# A minibinder for a Bordetella acetyltransferase

A tryptophan on a target loop, flanked by two acidic residues, marks one edge of this site on a Bordetella GNAT family N-acetyltransferase. The binder is a helical protein of 67 residues. Every structure and binding outcome here is computed, with none measured.

Target: MDHPVLPDTMQFLPVDDHDFDAMAELRALAMRPSLERLGRYDPERSRNRLRATFVPADMRWICHEGARVGFYAVSREAGAMRLDHLYLHPDAQGLGLGRMVVQAVIAQARTNGLPLRVTALRGSESNAFYRRNGFVRAGESEWDIEYEHAAP

Starting binder: QSELERDLEDLLDALFAAGVSPAEILRAARQFLIDRFDPDDDGFSSPTHDAIDVGLDYVRERIAAHA

Predicted structure:
């Protein structure tokens, strides 16, 4: 194993229906600093939003050093995979884990012979992040830039 | 009330007074929120994107109430 996508301390684990409460709690913690700044932190509204998009088959726990520190969601669309969500517990942010997840999902897409798509907010720093990770601009709208990491 | 919350209210009040369209209000509010919630050093952050969406939902509520 000369070039692992993930370090030995990281795993992705499956999500099932019984994980909703734990996942909702983690998402709420990740959102809390920003939502408190808006005066809009509402844990019940936050849970209801996750319930509306909760698709365990598309979701994976991010585990680091034996702890669940986040989750991500990848869906299939016509001829591509899409990384829809990535949440990290505040204590796990700033450690480069987000980049590691993106690289691992790129490898998954390449194994499936599919491109990987992401959306970046127009004018945000995510644009530079995706370009550094080998994504190429594939489209745009008024609000967003579409990026694609090519199929093999 | 946080500084960000107060500044957003001030922005919306000014835009309503100027009579700009709902689409223009949403565009301005979105840029305001992006400028305030720049992502951290991992560059990919669903919480930031989601917080902007929550803020825009509030702006939509204000637009509807103003009409």
């Amino acid at each position: 194993m000369d070039h692992p996508v993930l370090p030995d301390t990281m795993q992705f684990l499956p999500v099932d229906d019984h994980d909703f409460d734990a996942m909702a709690e983690l998402r709420a913690l990740a959102m809390r600093p920003s939502l408190e700044r808006l005066g809009r932190y509402d844990p019940e509204r936050s849970r209801n939003r996750l319930r509306a998009t909760f698709v365990p088959a598309d979701m994976r726990w991010i585990c680091h050093e034996g702890a669940r520190v986040g989750f991500y969601a990848v869906s299939r669309e016509a001829g591509a995979m899409r990384l829809d969500h990535l949440y990290l517990h505040p204590d796990a942010q700033g450690l480069g884990l987000g980049r590691m997840v993106v690289q691992a999902v790129i490898a998954q897409a390449r194994t499936n012979g599919l491109p990987l798509r992401v959306t970046a907010l127009r004018g945000s720093e995510s644009n530079a992040f995706y370009r550094r990770n080998g994504f190429v601009r594939a489209g745009e709208s008024e609000w967003d830039i579409e990026y694609e990491h090519a199929a093999p | 009330q946080s500084e960000l919350e107060r500044d957003l209210e001030d922005l919306l009040d000014a835009l309503f007074a100027a009579g700009v369209s709902p689409a223009e209000i949403l565009r301005a509010a979105r840029q305001f929120l992006i400028d305030r919630f720049d992502p951290d050093d991992d560059g990919f952050s669903s919480p930031t994107h989601d917080a902007i969406d929550v803020g825009l939902d509030y702006v939509r509520e204000r637009i509807a109430a103003h009409a």

Each trial alters the parent sequence, the best design so far, and is compared with it. Changes always refer to binder residues.

## The helical contacts

Q: Binder R30 contacts target W143 and D144, D42 touches target G98, and P47 rests on target A30, M31 and Y87. Is the R30H, D42G, P47D variant a weaker or stronger partner?

A: Weaker, the prediction says, so the parent stays. No reliable pose emerges to explain it, and the three changes cannot be separated.

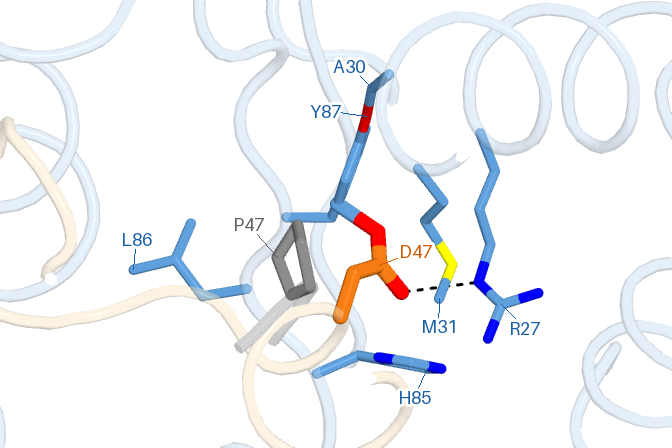
P47D near target A30, M31 and Y87, with the old side chain gray, the new one orange and target residues blue. Dashes in these pictures mark polar contacts in a single prediction; the description keeps to bonds found in a majority of the models.

Q: Binder L4, in helix 1, lies against target R37 and L38. Is L4Q bad news for binding?

A: Yes, it is predicted to be, and is dropped. The pose is uncertain, but polar glutamine may cover this greasy patch less well than leucine.

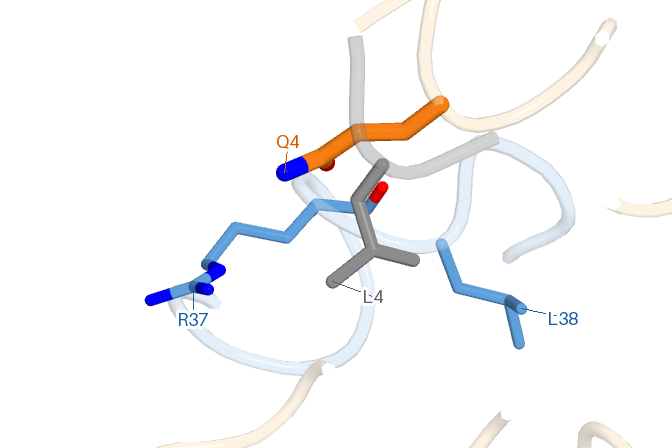
L4Q beside target R37 and L38.

Q: Binder R30 meets target W143 and D144, D50 bonds to target R27 and Y87, and V54 touches target L35 and R40. What do R30I, D50W and V54A do to complex formation?

A: It is predicted to be strongly disfavoured, and the parent stays. There is no trustworthy pose, though losing two salt bridges could contribute.

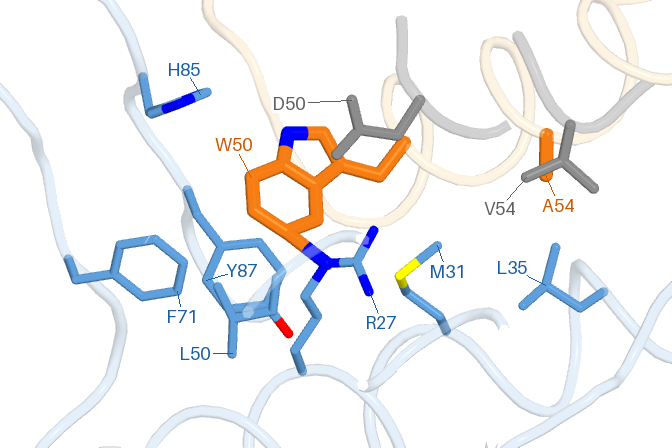
D50W and V54A near target R27, M31, L35 and Y87.

## The binder loop and its neighbouring helices

Q: In the binder loop, D40 grazes target Q93 and S45 grazes target L86, while H49 in helix 3 rests on target L121. Would D40E, S45D and H49R count as affinity-maturing?

A: Yes, predicted affinity matures, and all three enter the parent sequence. Binder D45 hydrogen-bonds to target S126 and the L121 backbone, and binder R49 forms a salt bridge with target D144, which binder R30 gives up. Binder E40 makes no lasting contact. The new polar bonds probably help, though no change is tested alone.

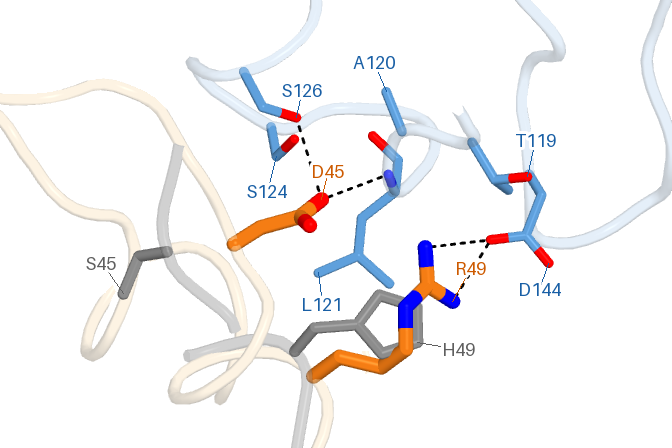
S45D and H49R with target L121, S126 and D144.

Q: Binder F37 covers target S34, R37 and L38, D38 sits near the like-charged target E125, and P47 touches target A30, M31 and Y87. Do F37L, D38G and P47D damage the interface?

A: No, predicted binding holds about level, and the parent stays. Binder L37 loses target R37 and binder D47 loses target A30, while glycine removes the charge clash. Losses and relief may cancel.

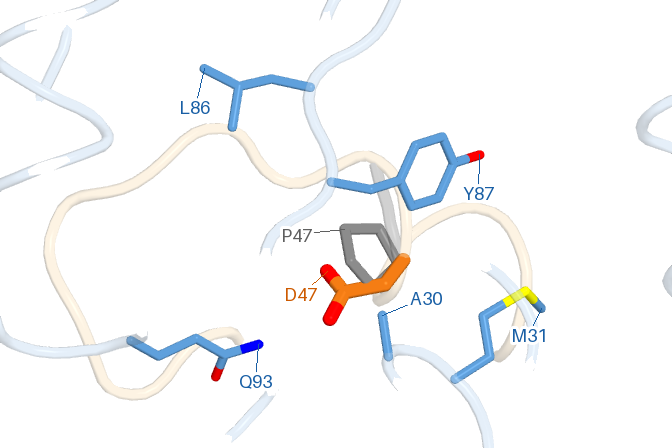
P47D near target A30, M31 and Y87.

Q: The backbone of binder R36 hydrogen-bonds to target R37. Is the R36L variant a stronger binder?

A: No, it is modelled as weaker and set aside. Leucine only brushes target R37, and binder S2 also loses its packing there. Since the missing bond came from the backbone, the side chain may act indirectly, by shifting the helix end.

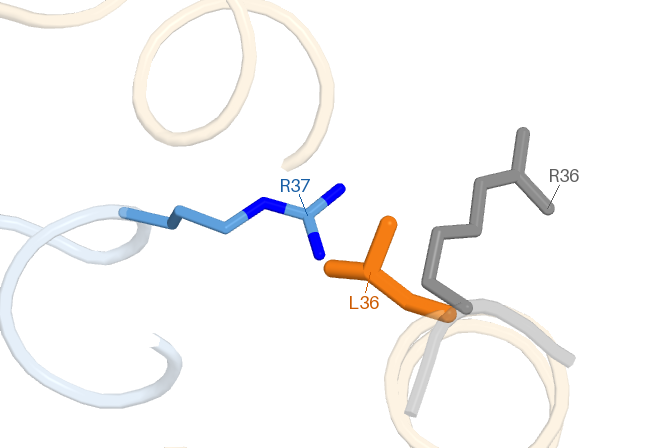
R36L beside target R37.

Q: Binder G43 skims target S126 and F129, and binder R49 touches target L121 and pairs with D144. Do G43A and R49K make a weaker or stronger partner?

A: Neither, by prediction, so the parent stays. Alanine adds little. Lysine gives up the salt bridge but keeps target L121 and bonds to the target T119 backbone, suggesting that the bridge is replaceable.

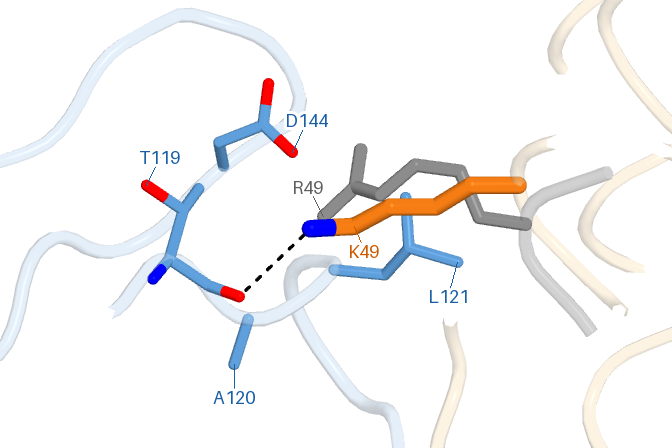
R49K with target T119, L121 and D144.

Q: Binder L4 lies on target R37 and L38, R30 rests on target W143, and A51 hardly reaches target M31, S34, L35 and L38. Are L4R, R30K and A51F bad news?

A: Yes, binding is expected to weaken, and none is kept. Binder K30 retains target W143, and F51 settles on target S34, L35 and L38, but binder F37 loses L38. Binder R4 scarcely meets target R37. As with L4Q, losing the leucine may be costly, though here it is not isolated.

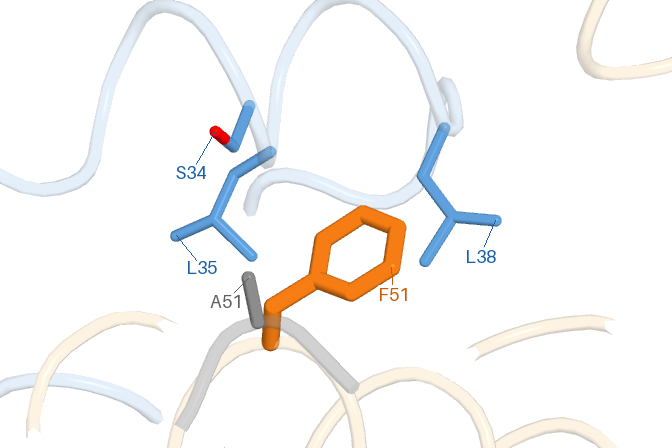
A51F against target S34, L35 and L38.

Q: Binder R36 bonds through its backbone to target R37, and binder S46 bonds to the target L86 backbone and touches Y87. How do R36E and S46L affect complex formation?

A: It is predicted to be disfavoured, so both are dropped. Binder E36 keeps its bond and adds a salt bridge to target R37, while binder L46 shifts to target D84 and H85. Leucine has no hydroxyl to offer the strand, which may outweigh the new charge pair.

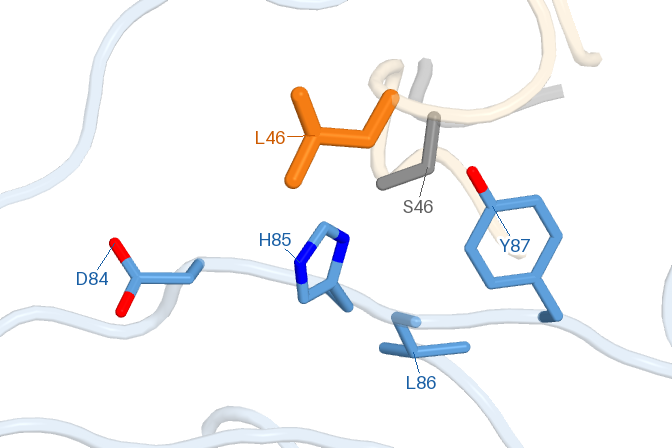
S46L along target D84, H85, L86 and Y87.

Q: Binder D42 bonds to the backbones of target G94 and G96, and D50 bonds to target R27 and Y87. Would D42L and D50L mature affinity?

A: No, computed affinity erodes, and the parent stays. Binder L42 moves to target F129, and L50 keeps only packing on target M31 and Y87. Greasy contacts seem a poor substitute for these polar bonds, though either change could be responsible.

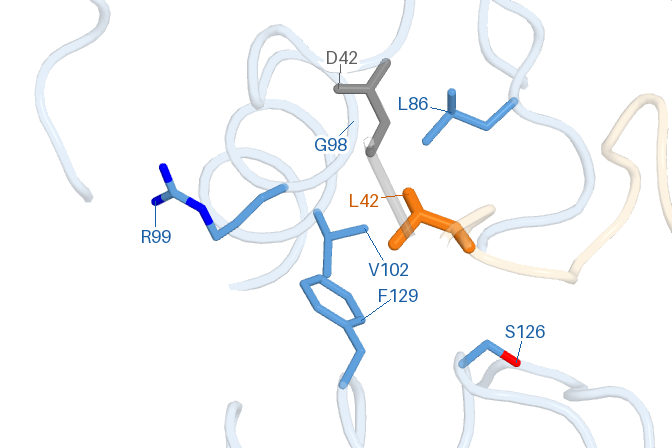
D42L near target S126 and F129, with the old binder laid onto the new pose.

Q: Binder D45 bonds to target L121 and S126, and I52 just reaches target L121. Do D45H and I52F damage the interface?

A: Yes, binding likely suffers in the model, and neither is kept. Binder F52 gains packing on target L121, but H45 only skims target L86, L88 and Q93. Histidine may be too bulky to take over aspartate's hydrogen bonds.

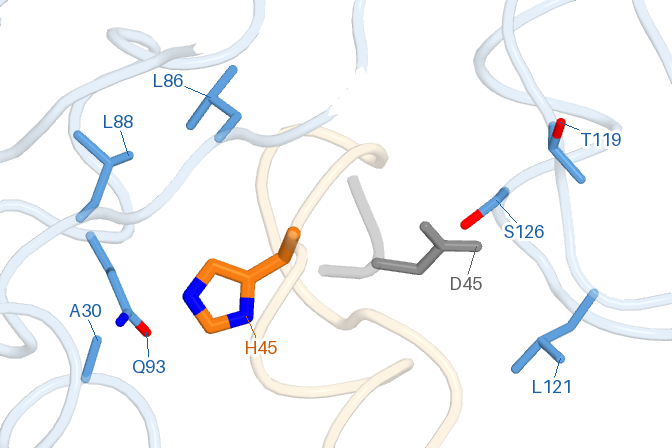
D45H with target L86, L88, Q93, L121 and S126.

## Helix 3 and the rim of the site

Q: Binder E61 has no persistent contact with the target. Is the E61R variant a stronger binder?

A: No, it is predicted to be weaker and is discarded. The arginine lands near target R45, and binder D42 loses its bonds to target G94 and G96. Repulsion between positive charges may nudge the whole binder.

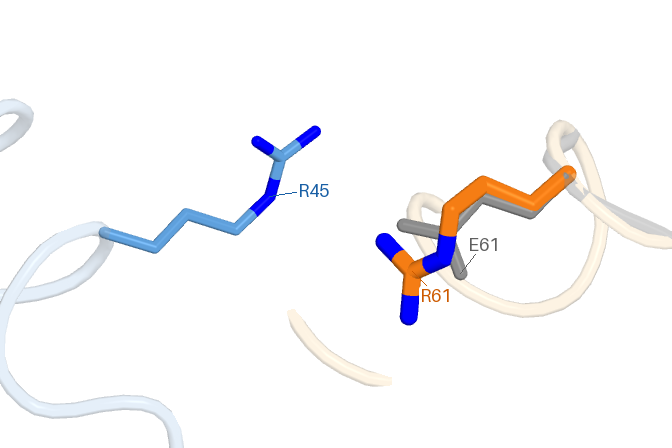
E61R near target R45, with the old binder laid onto the new pose.

Q: Binder P47, near the start of helix 3, sits on target A30, M31 and Y87. Does P47M make a weaker or stronger partner?

A: A much stronger one, by prediction, and M47 joins the parent sequence. Methionine touches the same three residues, while binder V54 gains target L38 and R45. The contacts alone hardly explain so large a gain, but a long, flexible side chain may fill this hydrophobic hollow better.

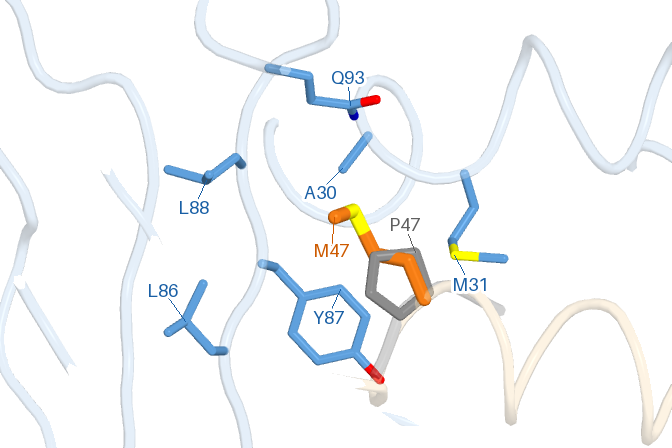
P47M among target A30, M31, Y87 and L88.

Q: Binder S2 bonds to the target R37 backbone, and D50 pairs with target R27 and R49, touches M31 and bonds to Y87. Are S2G and D50E bad news?

A: No, they are good news for predicted binding, and both are carried forward. The longer E50 keeps the salt bridges and hydrogen bond and adds packing on target R49. Binder G2 makes little contact, but binder E3 now pairs with target R37, and the L4 and E5 backbones bond to it. Either change could account for the gain.

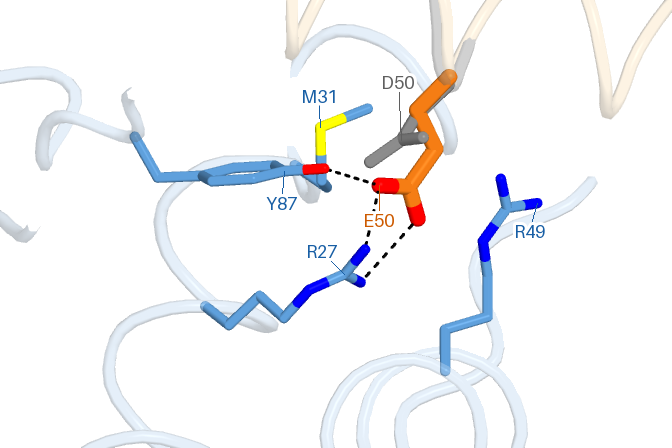
D50E with target R27, M31, R49 and Y87.

Q: Binder F44 lies along target L83 to L86 and Y130, D45 bonds to target L121 and S126, and V54 touches target L35, R40 and R45. What do F44Y, D45Y and V54D do to complex formation?

A: It is predicted to be disfavoured, and the parent stays. Binder Y44 moves to target L88 and Q93, and Y45 lies on target E125, S126 and F129 without the old hydrogen bonds. Binder D54 gains salt bridges to target R45 and R49, apparently too little to offset the rearranged loop.

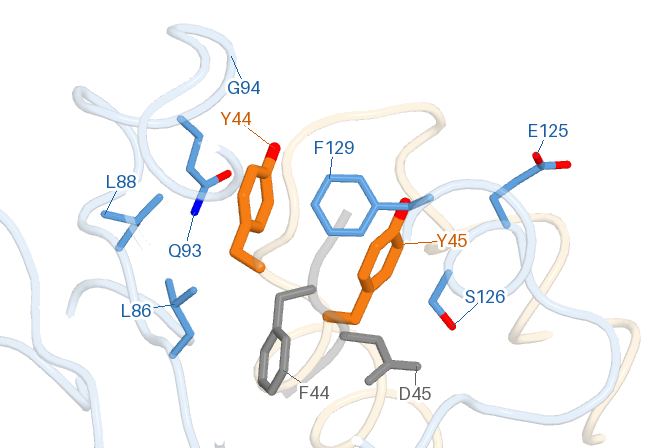
F44Y and D45Y with target L88, Q93, E125, S126 and F129.

Q: With binder D45 bonded to target L121 and S126, and V54 on target L35, R40 and R45, would D45I and V54Y mature affinity?

A: No, predicted affinity erodes sharply, and both are dropped. Binder I45 only grazes target L86 to L88. Binder Y54 keeps target L35 and R45 and bonds to the target S46 backbone, but helix 1 loses its bonds to target R37. Losing the aspartate is again a suspect, though tyrosine's bulk may also tilt the binder.

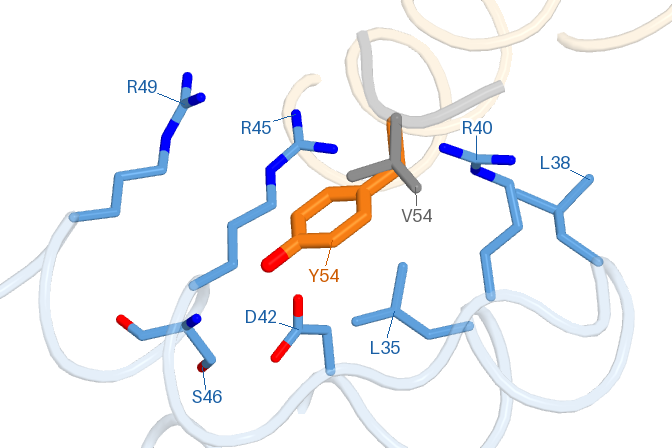
V54Y near target L35, R40, R45 and S46.

Q: Binder R27 pairs with target E142 and touches W143, while M47 now reaches target L88 as well as A30, M31 and Y87. Do R27Y and M47L damage the interface?

A: Yes, modelled binding suffers badly, so the parent stays. Binder Y27 keeps target W143 but loses the salt bridge, and binder L47 no longer reaches target L88. The missing charge, the shorter branched side chain or both could be the cause.

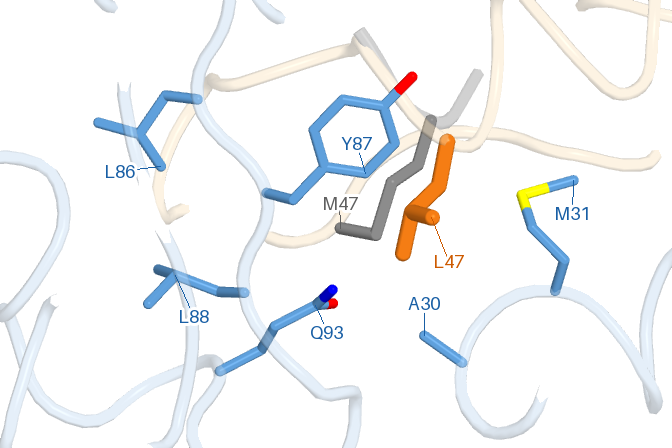
M47L among target A30, M31, Y87 and L88.

Q: Binder E3 rests on target R37 and forms a salt bridge with it. Is the E3K variant a stronger binder?

A: No, it is predicted to bind about as well, and E3 stays. Lysine makes no stable contact, and the backbone bonds from binder L4 and E5 to target R37 disappear too. These peripheral bonds seem to contribute little.

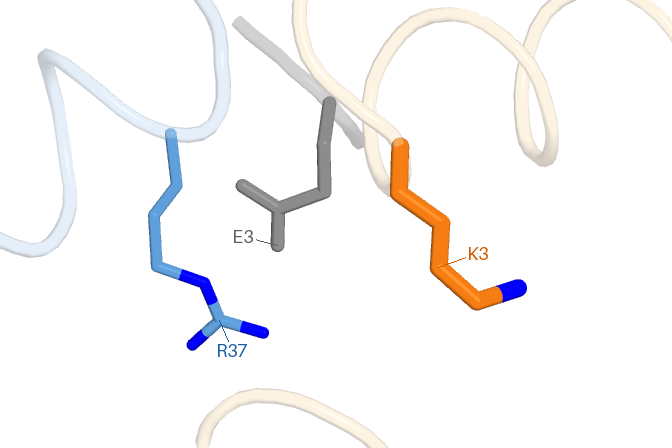
E3K beside target R37.

## The whole interface

The best design carries S2G, D40E, S45D, P47M, H49R and D50E. It is predicted to bind far better than the start, with a confidently modelled interface.

Final binder: QGELERDLEDLLDALFAAGVSPAEILRAARQFLIDRFDPEDDGFDSMTREAIDVGLDYVRERIAAHA

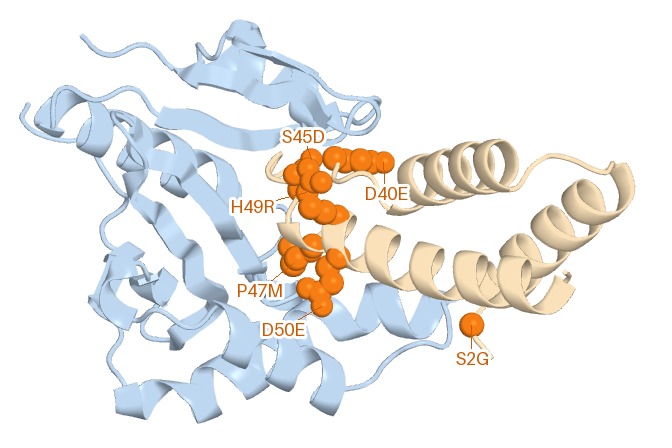
The final complex, with the target pale blue, the binder pale orange and side chains that differ from the start as orange spheres.

The predictions favour methionine at binder position 47, against target A30, M31, Y87 and L88, the clearest gain from a single change. Leucine at binder position 4 is preferred beside target R37 and L38, and arginine does better than leucine at binder position 36.

Evidence from combined changes favours a polar network around that packing: binder D42 at the target's glycine-rich loop, D45 at target L121 and S126, S46 at the target L86 backbone, and E50 between target R27, R49 and Y87. It also supports keeping binder F44 on the target strand, V54 on target L35 and binder R27 beside target E142. Binder positions 3 and 49 appear more forgiving.

The predictions argue against trading those polar bonds for hydrophobic bulk, particularly at binder position 45, and against a positive charge at binder position 61, near target R45.